# Substitutions in a minibinder against barstar

The target was barstar (barnase inhibitor) from Actinomycetes.

Target sequence: MPQAEECFALELVERFPPLGKNIDFYYDGPEDFLAHVFFGIEVTREVVAAYVADIGGVSIGGGLDWRGVLGFLNRCLQSGGAAVRTVIGTSFLFQLPTPGHEGYGIVEELDDELARLFESARPNG

Starting binder sequence: HVTKAEAAAFLREHRPILAELQADYRRRVRGNSPDRRRTAFLIDFLAGRIAQFAAFVKRGGSDELLRSHQAFMRNAVILIRKSLKRLN

All structures and outcomes here were predicted rather than measured, and real binding may differ.

## Ser68Gly

Carrying Ser68Gly, the modelled complex appeared far more stable than that of the starting design. Ser68, on binder helix 3, had packed against target Thr90 and hydrogen-bonded to it, whereas glycine only grazed target His36, Thr86 and Thr90. A turn away, binder Glu64 gained a salt bridge to target Arg85 and packed against target Thr86. Removing the side chain probably let the helix seat better. This variant became the incumbent, the best design so far and the basis for the next substitution.

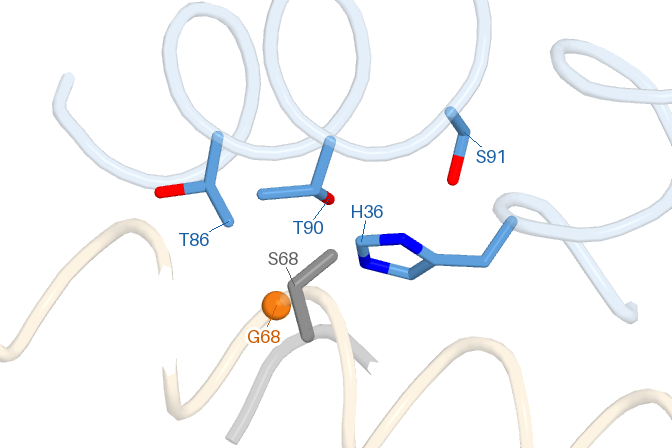
Ser68Gly, with the old side chain in gray, the new residue in orange, and target His36, Thr86, Thr90 and Ser91 in blue. Dashes in these pictures mark polar contacts in a single prediction; the text counts only contacts that most of the models share.

## Phe72His/Leu79Ile

Phe72His/Leu79Ile, both on helix 3, was expected to weaken the complex and was not kept. Binder Phe72 had lain against target His36, Val37 and Ile41. Histidine hydrogen-bonded to target Ser91 and the His36 backbone but gave up the aliphatic partners, while Ile79 retained the leucine's contacts. Lost hydrophobic packing is a plausible cause, though neither substitution was tested alone.

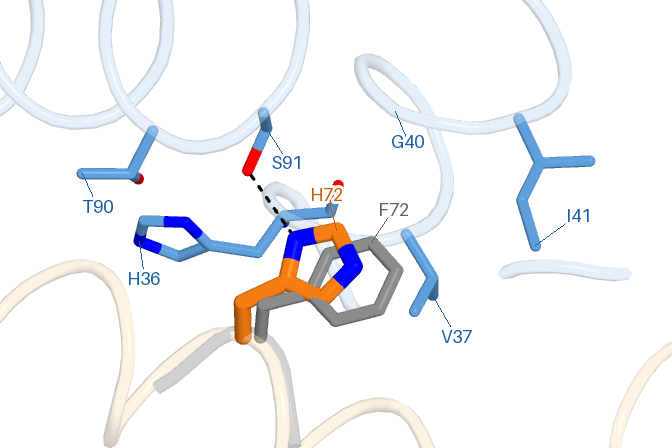
Phe72His beside target His36, Val37, Ile41 and Ser91.

## Ala76Thr

The predicted effect of Ala76Thr on binding was unfavorable, so alanine stayed. Either residue at this helix 3 position merely brushed target Val37, but neighboring binder Asn75 lost its hydrogen bond to the backbone of target Ala35. The β-branched threonine, a poorer helix former, may have disturbed the local geometry.

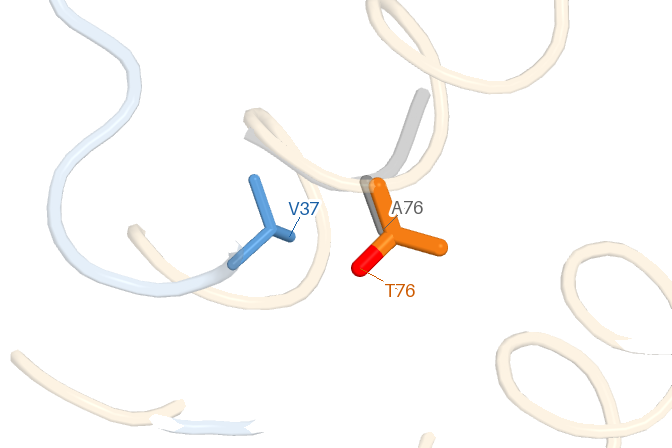
Ala76Thr beside target Val37.

## Ala71Gln

With Ala71Gln, computed binding came out about equal to the incumbent's, and alanine was retained. Both residues packed against target His36 from helix 3, and the longer side chain found no new partner.

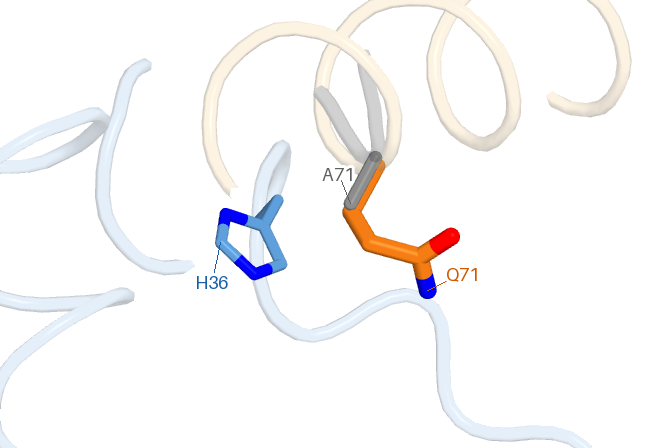
Ala71Gln beside target His36.

## Asn75Gln

With Asn75Gln in place, the binder was predicted to roughly match the incumbent, which stood. From helix 3, Asn75 rested against target Leu34, His36 and Val37 and hydrogen-bonded to the backbone of target Ala35 and His36. Glutamine preserved this arrangement and also reached the Val37 backbone, without evident benefit.

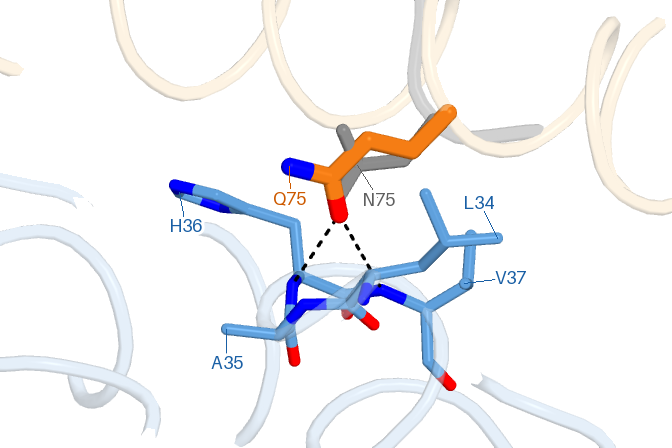
Asn75Gln with target Leu34, Ala35, His36 and Val37.

## Gly68Thr

Introduced into the incumbent, Gly68Thr was a large setback for predicted binding. Threonine packed against target His36 and Thr90, which glycine had only skimmed, but binder Glu64 lost its salt bridge to target Arg85 and binder Leu65 came off target Thr90. Like the serine result, this suggested that a side chain here props helix 3 away from its best position. Gly68 stayed.

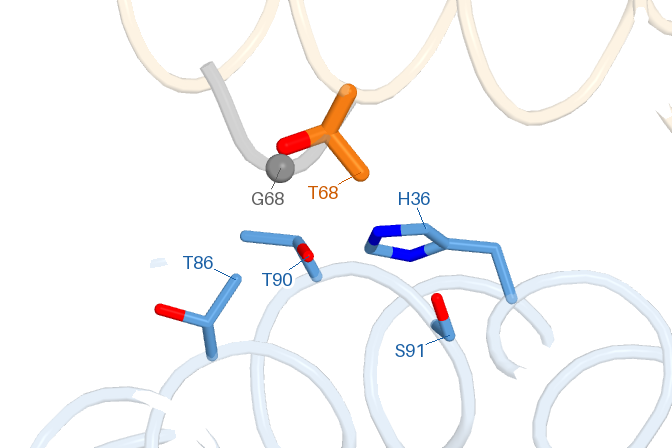
Gly68Thr with target His36, Thr86, Thr90 and Ser91.

## Phe45Tyr

Carrying Phe45Tyr on helix 2, the modelled complex appeared about as stable as the incumbent's. Tyrosine kept the phenylalanine's contact with target Ile41 and added target Gln95. The hydroxyl seemed to be tolerated, but the substitution was not adopted.

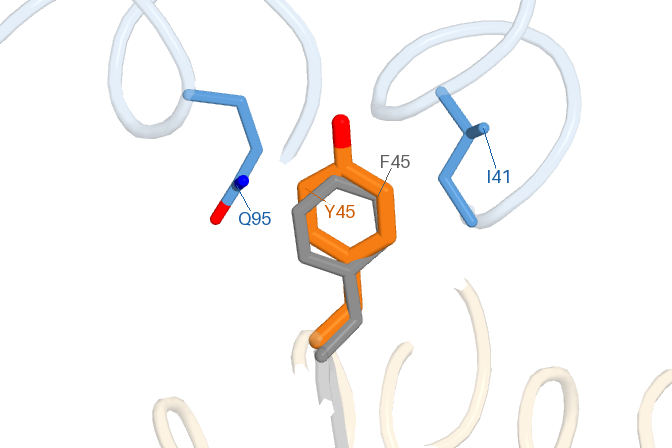
Phe45Tyr with target Ile41 and Gln95.

## Phe56Met

Phe56Met was expected to leave the stability of the complex essentially unchanged, and the incumbent stood. Methionine packed against target Phe94 from helix 2 as phenylalanine had, suggesting that an aromatic ring was unnecessary here.

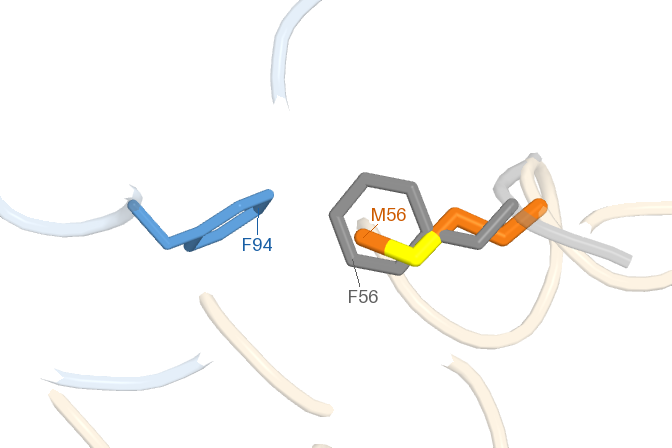
Phe56Met beside target Phe94.

## Asn75Phe

Asn75Phe had an unfavorable effect on computed binding and was dropped. The ring lay along target Leu34 through Val37 but could not make the asparagine's hydrogen bonds to the target backbone. Since glutamine had kept those bonds and held level, their loss was the likely cost.

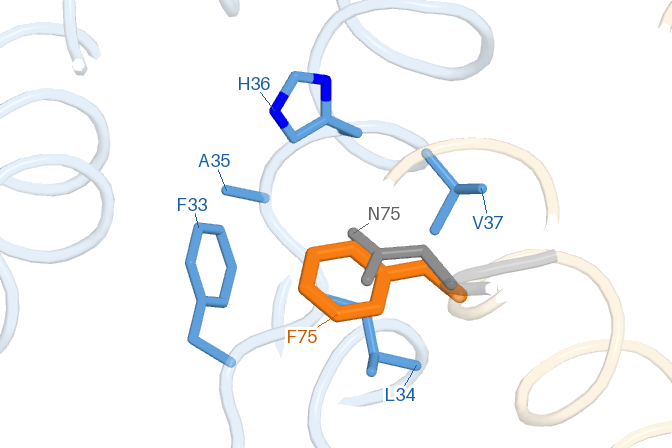
Asn75Phe with target Phe33 through Val37.

## Ile78Thr

With Ile78Thr, predicted binding came out about level with the incumbent, which kept isoleucine. Both residues reached from helix 3 to target loop residues Asp28 and Leu34, so a smaller, more polar side chain apparently sufficed.

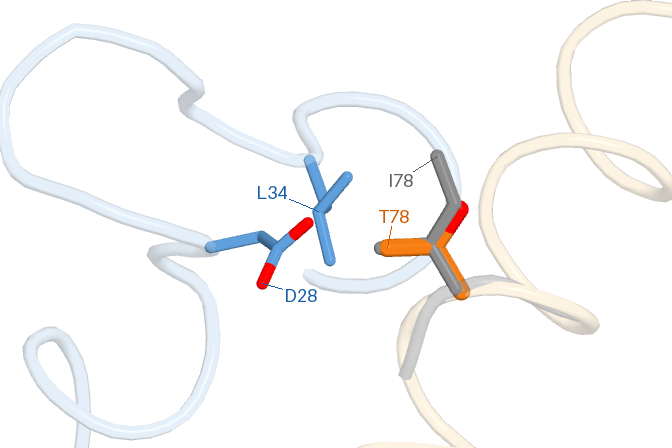
Ile78Thr with target Asp28 and Leu34.

## Leu42Tyr

With Leu42Tyr on helix 2, the modelled binder appeared to match the incumbent and did not replace it. Tyrosine kept the leucine's contact with target Phe25 and extended to target Ile41, while binder Phe56 came away from target Phe94. Gains and losses may have cancelled.

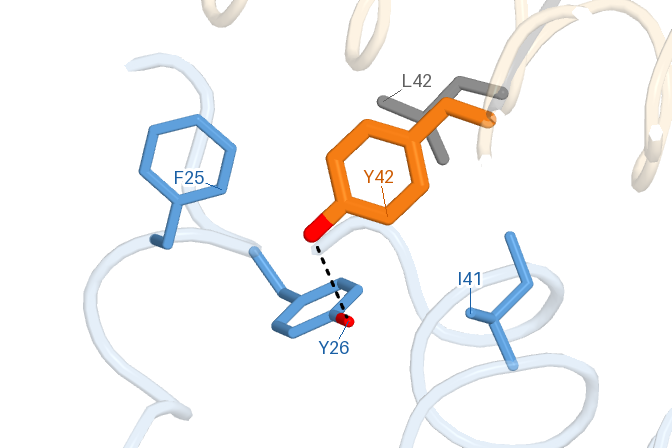
Leu42Tyr with target Phe25, Tyr26 and Ile41.

## Leu65Ala

Introduced into helix 3, Leu65Ala was neutral for predicted binding and was not carried forward. Leucine had packed against target Thr90 and Ser120, whereas alanine scarcely reached Thr90. That packing apparently contributed little.

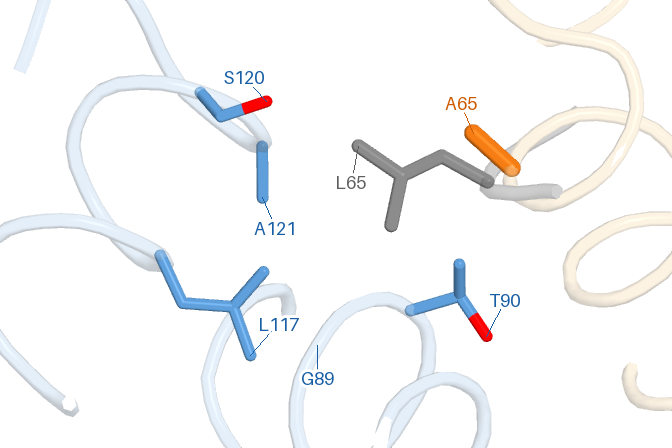
Leu65Ala with target Gly89, Thr90, Leu117, Ser120 and Ala121.

## Arg38Val/Ala71Glu

Carrying Arg38Val/Ala71Glu, the complex was computed to be about as stable as the incumbent's, and neither substitution was kept. On helix 2, valine gave up most of the arginine's contact with target Phe25. On helix 3, glutamate lay against target His36, as alanine and glutamine had.

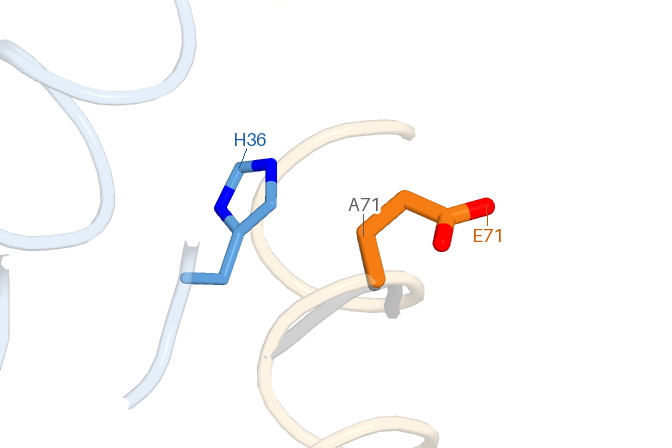
Ala71Glu beside target His36.

## Asn75Asp/Leu79Gln

Asn75Asp/Leu79Gln was expected to weaken the complex, so the incumbent stood. Binder Asp75 retained the backbone hydrogen bonds in the model but lost contact with target Val37, as did binder Phe72. Binder Gln79 gained a hydrogen bond to the backbone of target Phe25 but left target Tyr26. Burying a charge and an amide on this largely hydrophobic patch was probably costly, although their shares could not be separated.

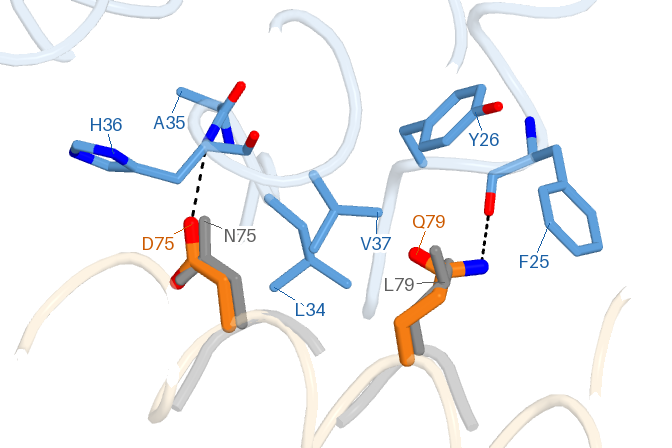
Asn75Asp/Leu79Gln with target Phe25, Tyr26 and Leu34 through Val37.

## Leu79Trp

The predicted effect of Leu79Trp was unfavorable, and leucine stayed. It had nestled among target Phe25, Tyr26, Leu34 and Val37. Tryptophan exchanged the packing against Phe25 for a hydrogen bond to its backbone. Meanwhile, binder Leu42 lost its packing against that same residue, and binder Lys82 its hydrogen bond to it. The indole may have been too bulky for the site.

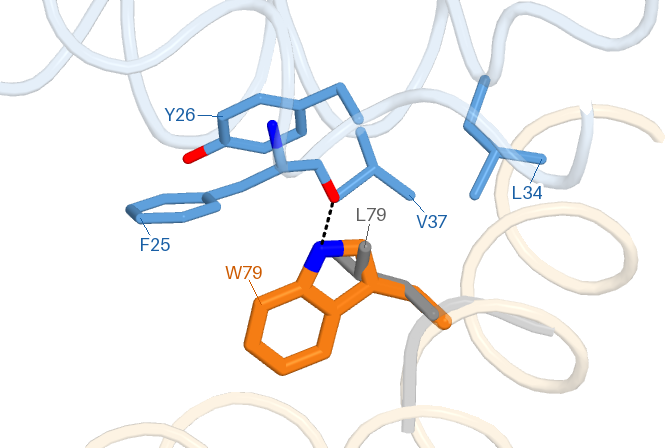
Leu79Trp with target Phe25, Tyr26, Leu34 and Val37.

## Arg38Glu/Phe56Asp

With Arg38Glu/Phe56Asp, both on helix 2, predicted binding came out stronger, and this variant became the incumbent. Binder Glu38 traded the arginine's packing against target Phe25 for a salt bridge to target Arg45, which binder Phe41 now also contacted. Binder Asp56 largely withdrew from target Phe94, and binder Leu65 picked up contact with that ring. Charge complementarity with Arg45 is an attractive explanation, but no variant isolated either substitution.

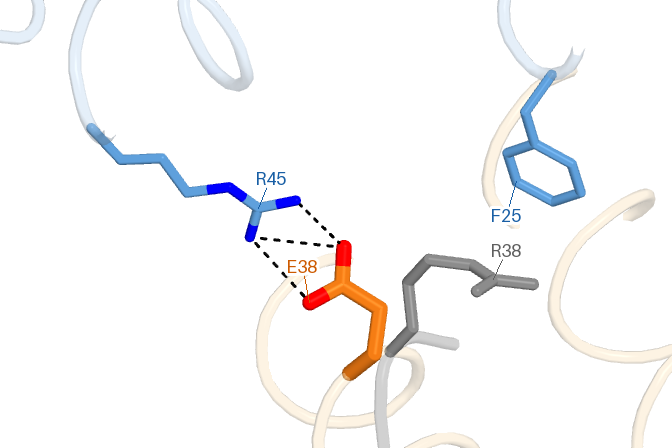
Arg38Glu with target Phe25 and Arg45.

## Ile78Lys

With Ile78Lys in place, the binder was predicted to perform about as well as the new incumbent, which kept isoleucine. Lysine preserved the packing against target Asp28 and Leu34 and added a salt bridge to target Asp32. Competition from water, or packing lost elsewhere by binder Phe41 and Phe72, may have offset the ion pair.

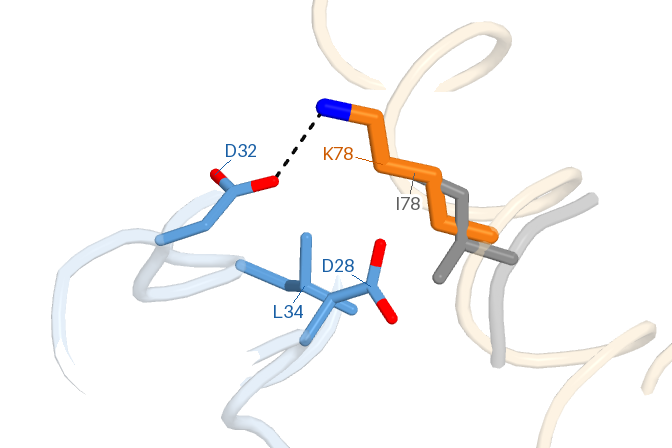
Ile78Lys with target Asp28, Asp32 and Leu34.

## The final design and what the predictions favor

The best design carried Arg38Glu/Phe56Asp/Ser68Gly. Its interface was modelled with confidence, and its predicted binding was far better than that of the start.

Final sequence: HVTKAEAAAFLREHRPILAELQADYRRRVRGNSPDRRETAFLIDFLAGRIAQFAADVKRGGSDELLRGHQAFMRNAVILIRKSLKRLN

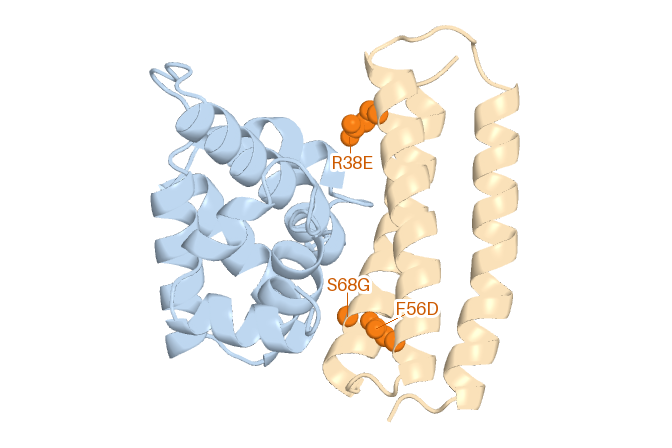
The final complex, with the target in pale blue, the binder in pale orange, and side chains that differ from the start as orange spheres.

The predictions favored a closely seated binder helix 3, with glycine at 68 facing target Thr90, and Glu64 paired with target Arg85. Further along, they favored phenylalanine at 72 against target His36, Val37 and Ile41, a neutral amide at 75 bonded to the target backbone, alanine at 76, and leucine at 79 in the hydrophobic patch around target Phe25 and Tyr26. On helix 2, they favored acidic residues at 38 and 56 in combination, with Glu38 facing target Arg45. Binder positions 42, 45, 65, 71 and 78 tolerated the alternatives tried.

The models disfavored serine or threonine at binder position 68 most strongly. They also disfavored phenylalanine at 75, threonine at 76, tryptophan at 79, and the paired substitutions that made 72 or 79 polar, even where these added hydrogen bonds.